# Side-chain changes in a minibinder against YjbR

The binder covered a patch of the YjbR protein from Chitinophaga formed by a helix near the N terminus, several strand residues and the adjoining loops. This surface mixed nonpolar side chains and glycine backbone with a few charged groups. All structures and binding changes described here were computed by a model rather than measured.

Target sequence: MNLDAYTYLQQVRAIALALPGVTEAPCHGTPGFWVHKKLLGRIKEDGETLAIRTQEREKWMEAAPDIFFITDHYQNYPMMLIHLAKVDQKDLAGLFLAAWKERAPKKLQQAYEEPAKKQKKS

Starting binder, 88 residues: MAEELRREFEELRRKVKERGYNMRFFYEEVRRIVRRFGFEVNEEAQRVLRYLEQIIRENPGNGQPETTVRFYINLVLNFLEFLIRERQ

Computed backbone of the complex, before any changes:
């Protein structure tokens, strides 16, 4: 049974939506993950590739070029492509956390660094 | 039940292709299948419908790319196959 696209989306959801203030909404038609209107990453139209914001793509692409890559379109953007079938979930979580730390408002990041209760003040 | 839902899979893909990958038609077909098979209380089914509504609202003409429609056809079919397996 080929359930790959839905499985990959659920895996990304589990990681991205666990970060404070992250929401899911379409980006160019396919699922995107945002913090305060700033994109962290989006599922590409093939359902198997994630485009994610990163300032460290050279490091990742050097370490595992069969998993982390770019196309010519992304050469001038702070983005990297990930093969979801191959990526280690711990690496994916680290990439989303780094993107979130770059894009999320400072106040939101302070809540993450301190132990936070389930509820927030109104 | 499984046979009927799989038949709906085959018809959905065929009908949408015949309609030139029209997103409004696809949306209405998903709504119909979700209601007919009792999935309207399923949160993922509702999330997919909300996505399609948002895409349609943002592109009211014929602006949706065929690749986007194909993505959602595959996603919906994979999701429905998942539900069939869970009803085992």

The binder's helix 3 lay along target R13 and the stretch from E24 to P31. Its helix 4 reached from target Y6 and L9 to the region around G29, I43 and E45. In each round, changes were made to the best binder so far, called the parent sequence.

## Round 1: F71Q

The binder carrying F71Q was predicted to bind far less well than the parent sequence. F71, on helix 4, had rested against target T30, P31, I43, E45 and G47, and the variant could not be placed reliably on the target. A polar amide was probably a poor substitute for a broad ring on this largely nonpolar patch.

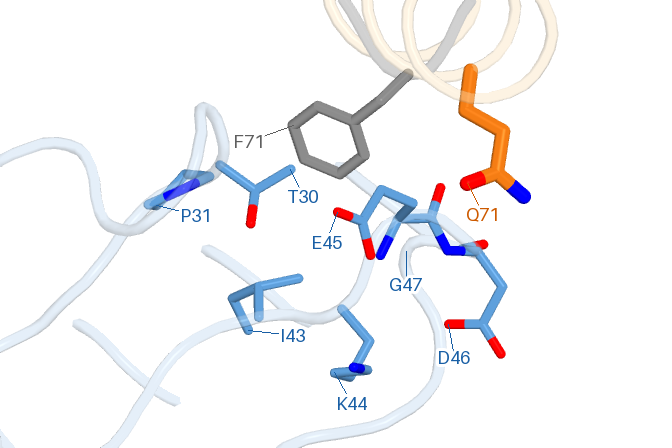
F71Q superimposed on the parent pose near target T30, P31, I43 and E45, with the old side chain gray, the new one orange and target residues blue. Here and below, any dashes link polar atoms that lie close in one sampled model; the text follows the consensus of the predictions, so the two can differ.

## Round 2: R47Y + F71T + E81A + F82P

R47Y + F71T + E81A + F82P greatly impaired predicted binding. In the parent sequence, binder R47 lay against the similarly charged target R13, F82 touched target Y6, and E81 had no lasting contact. No dependable complex emerged. Losing the F71 ring and putting proline into helix 4 were both plausible causes, but their effects could not be separated.

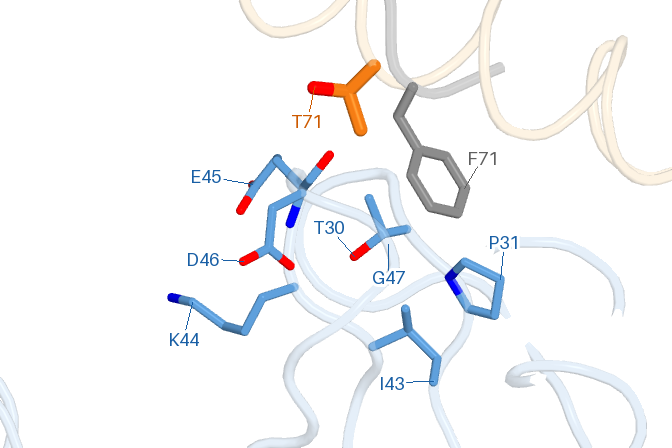
F71T superimposed on the parent pose near target T30, P31, I43 and E45.

## Round 3: F79Q

For the F79Q variant, binding was expected to be much weaker than that of the parent sequence. F79, on helix 4, had leaned on target Y6, and with glutamine the binder's position became uncertain. An amide is costly to remove from water, which suggested that this site needed a nonpolar side chain.

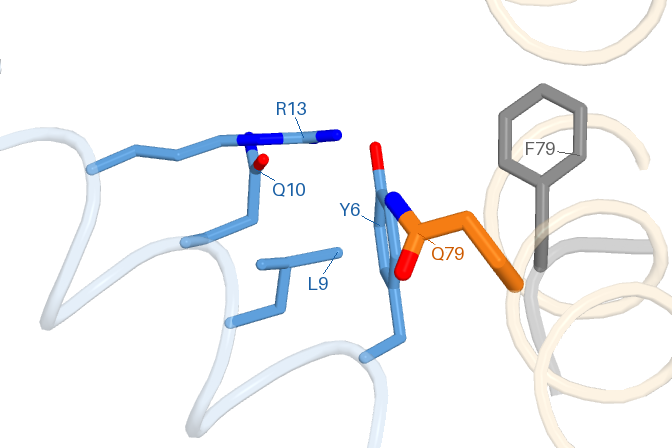
F79Q superimposed on the parent pose near target Y6, L9, Q10 and R13.

## Round 4: Y72R

With Y72R, the modelled complex appeared far less stable than the parent complex. Y72, on helix 4, had hydrogen-bonded to the backbone of target G29 and touched G29 and T30. The variant found no clear binding mode. Arginine can also donate hydrogen bonds, so the lost ring or the added charge was the likelier cause.

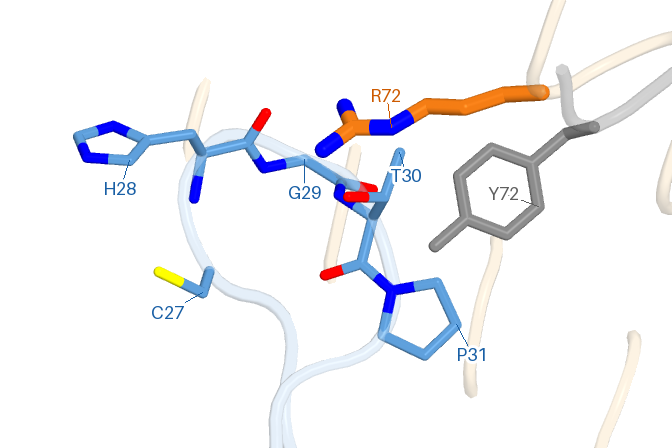
Y72R superimposed on the parent pose near target H28, G29, T30 and P31.

## Round 5: E44P

The binder carrying E44P fell far short of the parent sequence in predicted binding. E44, on helix 3, had formed a salt bridge with target R13, and the variant's placement was unreliable. Proline removed the charge, but it also lacks the backbone NH used in helical hydrogen bonds, so the result could not be attributed to the salt bridge alone.

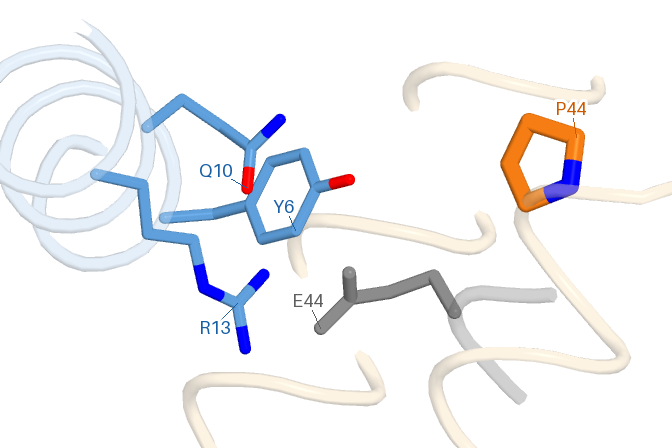
E44P shown with target Y6, Q10 and R13.

## Round 6: L75K

L75K severely impaired binding in the model. L75, on helix 4, had nestled against target Y6 and L9, whereas the lysine variant had no well-defined position on the target. Burying a positive charge against an aromatic ring and a leucine, with no acidic partner, was probably too costly.

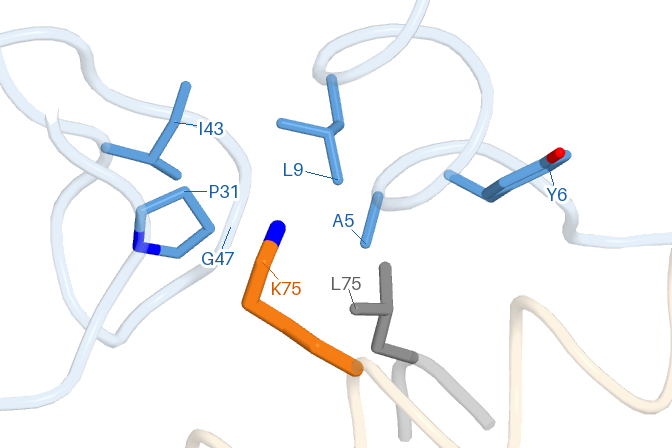
L75K superimposed on the parent pose near target A5, Y6, L9 and P31.

## Round 7: L77I

For the L77I variant, binding was expected to be stronger than that of the parent sequence. Neither leucine nor isoleucine at this helix 4 position touched the target consistently, although nearby L75 gained a contact with target A5. Moving the side chain's branch point may have adjusted how the helix sat, but the contacts did not settle the cause. L77I was carried forward.

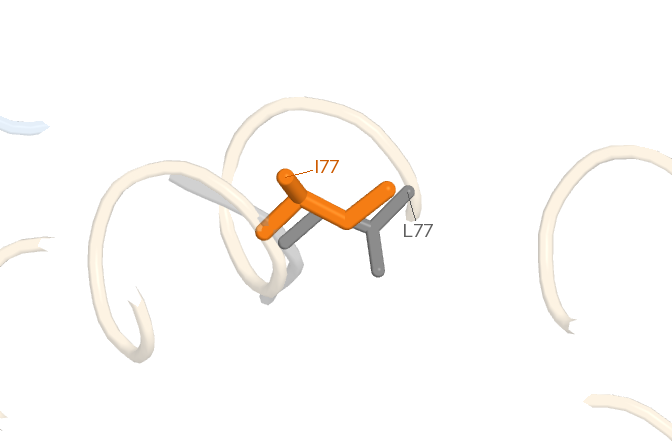
L77I in close-up, with no target residue near enough to be drawn.

## Round 8: E44T + Y51G + Y72F + F82M

With E44T + Y51G + Y72F + F82M, the predicted complex appeared less stable than the parent complex. The binder adopted a different pose. Its T44 lost the salt bridge to target R13, and M82 no longer held target Y6. On helix 3, Y51 had covered target E24, A25 and P26, whereas G51 only grazed target L3.

Binder F72, lacking the hydroxyl that had bonded to target G29, moved to target Y6 and L9. The combined loss of anchoring groups probably allowed the rearrangement, and the parent sequence was kept.

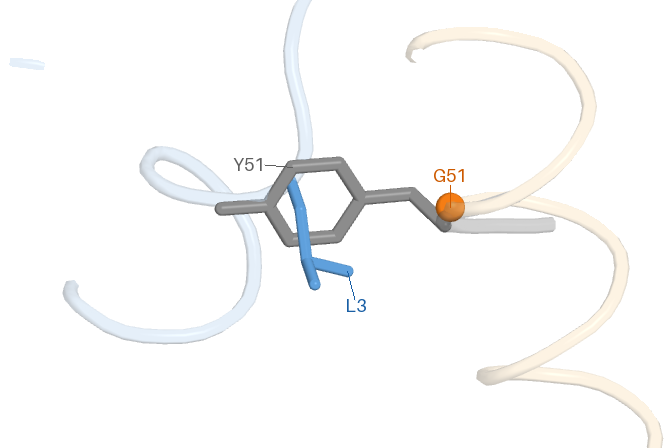
Y51G near target L3, with the parent binder superimposed on the variant's pose.

## Round 9: E44W + T67V + F71L + N78L

The binder carrying E44W + T67V + F71L + N78L was predicted to perform far below the parent sequence. On helix 4, T67 had touched target E45, while N78 had contacted target D4 and hydrogen-bonded to the backbone of A5. The changes removed these polar groups, the E44 charge and the F71 ring together. No credible complex resulted, and no single change could be blamed.

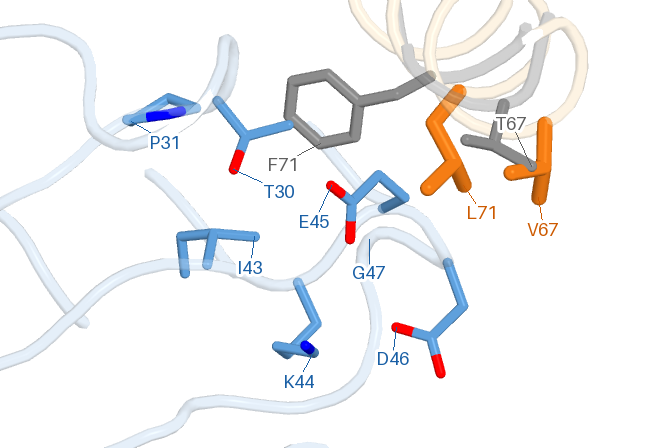
F71L and T67V superimposed on the parent pose near target T30, P31, I43 and E45.

## Round 10: V48E

V48E sharply reduced predicted binding. V48, on helix 3, had made no persistent contact with the target, yet the variant could not be positioned with confidence. Lost contacts therefore did not explain the result, although a new charge may have fitted poorly among these particular neighbors.

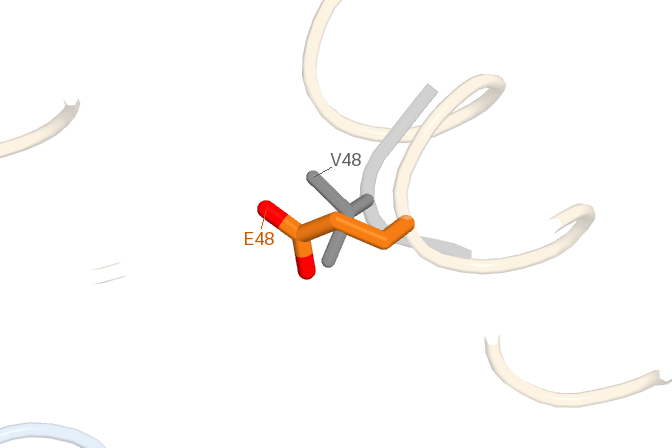
V48E superimposed on the parent pose, with no target residue near enough to be drawn.

## Round 11: Y51K

For the Y51K variant, binding was expected to be far weaker than that of the parent sequence. Binder Y51 had spread across target E24, A25 and P26, and with lysine no convincing pose was found. Although lysine could in principle pair with E24, its narrow chain probably could not replace the flat face of a ring.

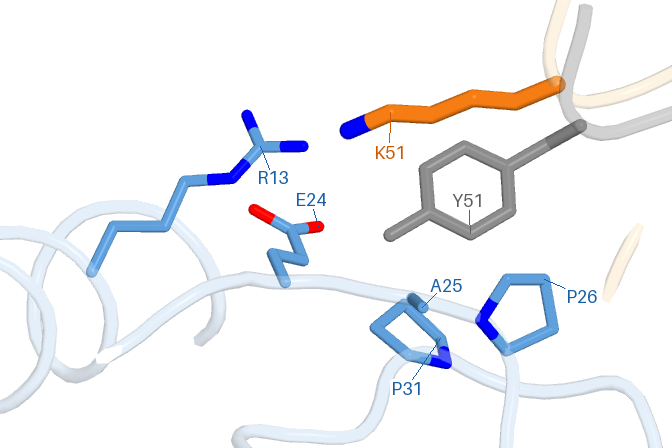
Y51K superimposed on the parent pose near target E24, A25, P26 and P31.

## Round 12: F71M

With F71M, the computed complex appeared much less stable than the parent complex. The variant had no reliable arrangement to replace that of F71 against target T30, P31, I43, E45 and G47. Methionine is nonpolar but fared poorly, as glutamine had, which suggested that this site required the shape and rigidity of a ring.

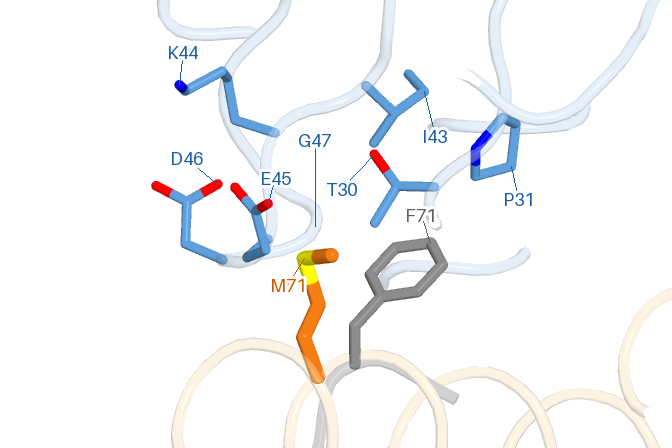
F71M superimposed on the parent pose near target T30, P31, I43 and E45.

## Round 13: F71Y

The binder carrying F71Y was predicted to bind less well than the parent sequence. Y71 kept target T30, P31 and E45 and reached M1, but lost I43 and G47. As the pose shifted, binder Y51 left target A25 and P26 for L9 and R13, binder V48 met target Y6, and the salt bridge from binder E44 broke. The ring apparently limited the damage, but its added hydroxyl seemed to fit poorly.

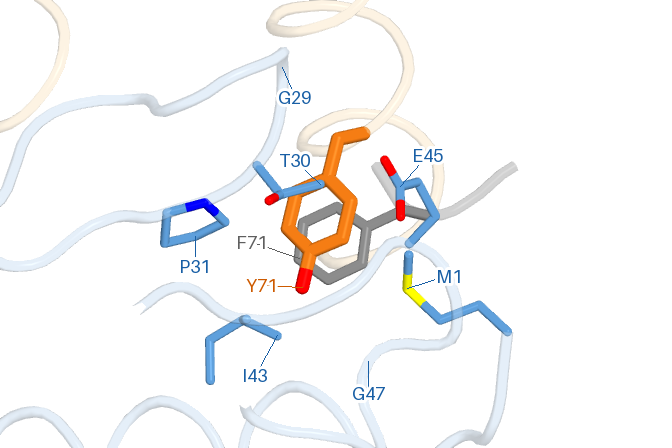
F71Y shown with target M1, T30, P31, I43, E45 and G47.

## Round 14: Y51L + Q54L + F79L + F82W

Y51L + Q54L + F79L + F82W greatly impaired modelled binding. Binder Y51 and Q54 had shared target P26, while F79 and F82 had both touched target Y6. The variant's position was left unresolved. Every new side chain was hydrophobic, so hydrophobicity alone seemed insufficient, although the responsible change could not be identified.

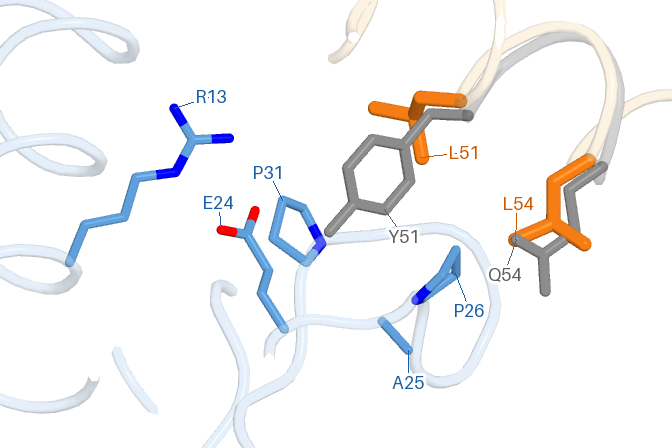
Y51L and Q54L superimposed on the parent pose near target E24, A25, P26 and P31.

## Round 15: F79M

For the F79M variant, binding was expected to be far stronger than that of the parent sequence. M79 lay against target Y6, as phenylalanine had. Elsewhere, binder E44 gained a hydrogen bond to target Y6 and R47 came against target R13, while Y72 lost touch with target T30.

Unlike glutamine, methionine kept the site nonpolar, and its flexibility may have let it fit around Y6 better than a rigid ring. F79M joined L77I in the parent sequence.

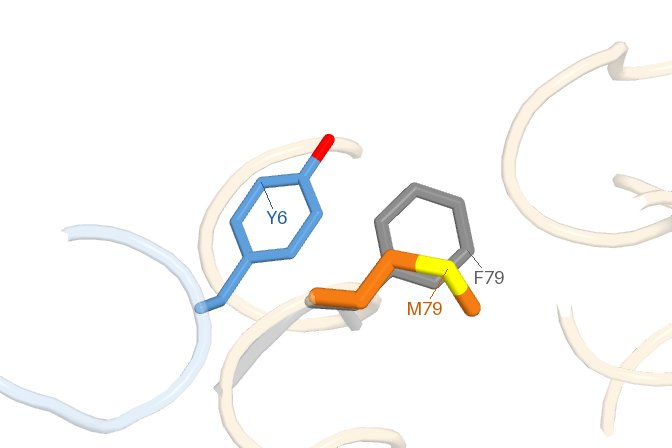
F79M shown with target Y6.

## Round 16: Y51R + I55V + F71Y + L75F

With Y51R + I55V + F71Y + L75F, the predicted complex appeared far less stable than the parent complex. Binder Y51 had hydrogen-bonded to target E24 and covered P26 and P31. Binder I55 had touched target G29, and L75 had met target A5, Y6 and L9. No trustworthy pose remained. F71Y had already been unfavorable alone, and the other changes may have compounded its effect.

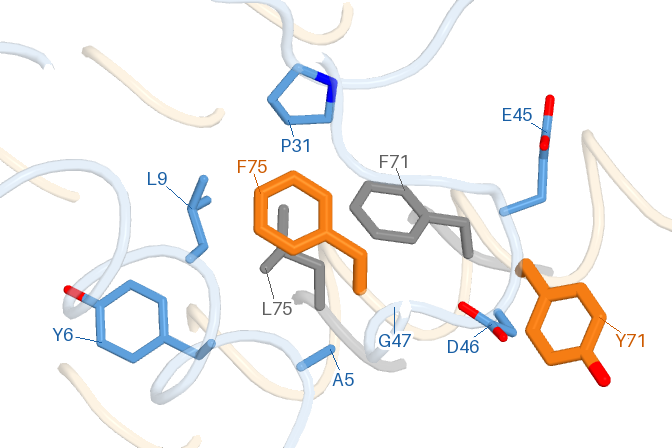
F71Y and L75F superimposed on the parent pose near target Y6, L9, P31 and E45.

## Round 17: V48E

The binder carrying V48E, now alongside F79M, was predicted to bind far less well than the parent sequence. Where valine had made no regular contact, E48 touched target Y6 and formed a salt bridge with R13. However, the salt bridges from binder E44 to target R13 and from binder R47 to target E24 disappeared, as did the contact of binder I55 with target G29. In this setting, the new ion pair apparently did not repay those losses.

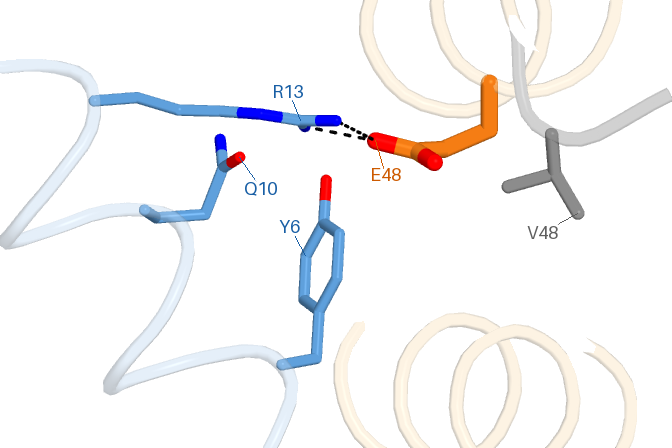
V48E shown with target Y6, Q10 and R13.

## Round 18: Y51V

Y51V strongly impaired predicted binding. The change removed the hydrogen bond to target E24 and the ring that had covered P26 and P31, and the binder could no longer be placed with any certainty. Valine was probably too short to span this surface, and its branched side chain is also less suited to a helix.

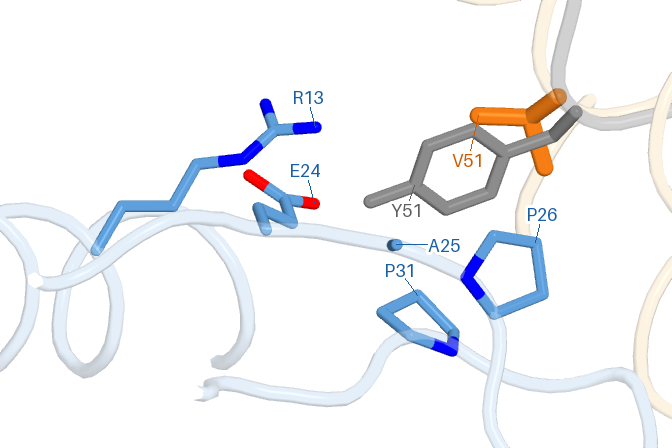
Y51V superimposed on the parent pose near target E24, A25, P26 and P31.

## Round 19: V48E + Y51F + E58R + Y72W

For the V48E + Y51F + E58R + Y72W variant, binding was expected to be stronger than that of the parent sequence. Binder F51 gave up the hydrogen bond to target E24 but still touched E24, P26 and P31, and added A25 and T30. On helix 3, R58 reached target P26, where glutamate had made no sustained contact. Binder W72 kept the hydrogen bond to the target G29 backbone, presumably through its indole NH, and rested on P31.

Binder E48 formed a salt bridge with target R13, while E44 lost its bonds to both R13 and Y6. Because V48E alone had been strongly unfavorable, the accompanying changes probably accommodated it or outweighed its cost. None could be credited individually, and all were carried forward.

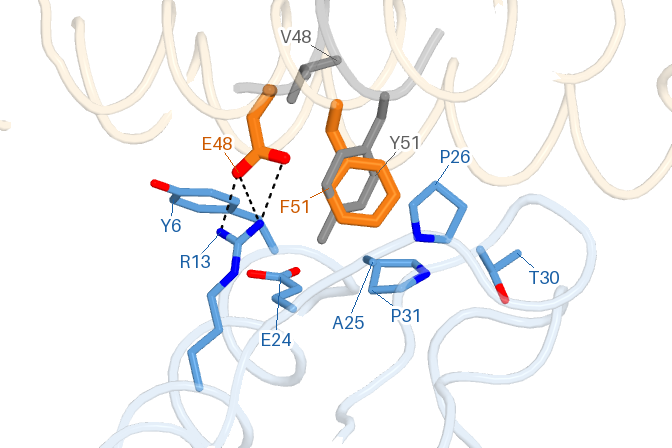
Y51F and V48E shown with target R13, E24, A25, P26, T30 and P31.

## The final design

The best design overall came from round 19 and carried V48E + Y51F + E58R + Y72W + L77I + F79M. Its interface was modelled with confidence, and it was predicted to bind far better than the starting binder.

Final binder: MAEELRREFEELRRKVKERGYNMRFFYEEVRRIVRRFGFEVNEEAQRELRFLEQIIRRNPGNGQPETTVRFWINLVINMLEFLIRERQ

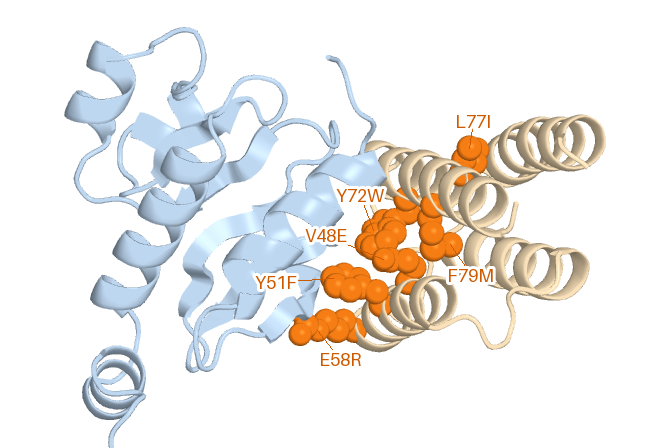
The whole final complex, with the target pale blue, the binder pale orange and side chains that differ from the start shown as orange spheres.

## What the target wanted from a binder

The predictions favored aromatic side chains around target P31. Binder position 71 did best as phenylalanine, reaching I43 and G47; even tyrosine was less suitable. Position 51 appeared to need a ring across target E24 to P26, with its hydroxyl dispensable in the final combination. Position 72 suited a ring able to donate a hydrogen bond to the target G29 backbone, either tyrosine or tryptophan.

Around target Y6 and L9, the predictions favored nonpolar side chains: leucine at binder position 75 and especially methionine at 79. Isoleucine was preferred to leucine at 77, outside the direct interface. The best designs also kept F82 beside target Y6, N78 bonded to the target A5 backbone and an acidic partner for target R13, although the value of these contacts was not isolated.

The predictions argued against flexible chains at binder position 71, lysine or valine at 51, arginine at 72, charged or polar groups at 75 and 79, and proline at 44. Glutamate at 48 was favored only together with changes at 51, 58 and 72, so a new salt bridge had to be judged by its effect on the whole interface.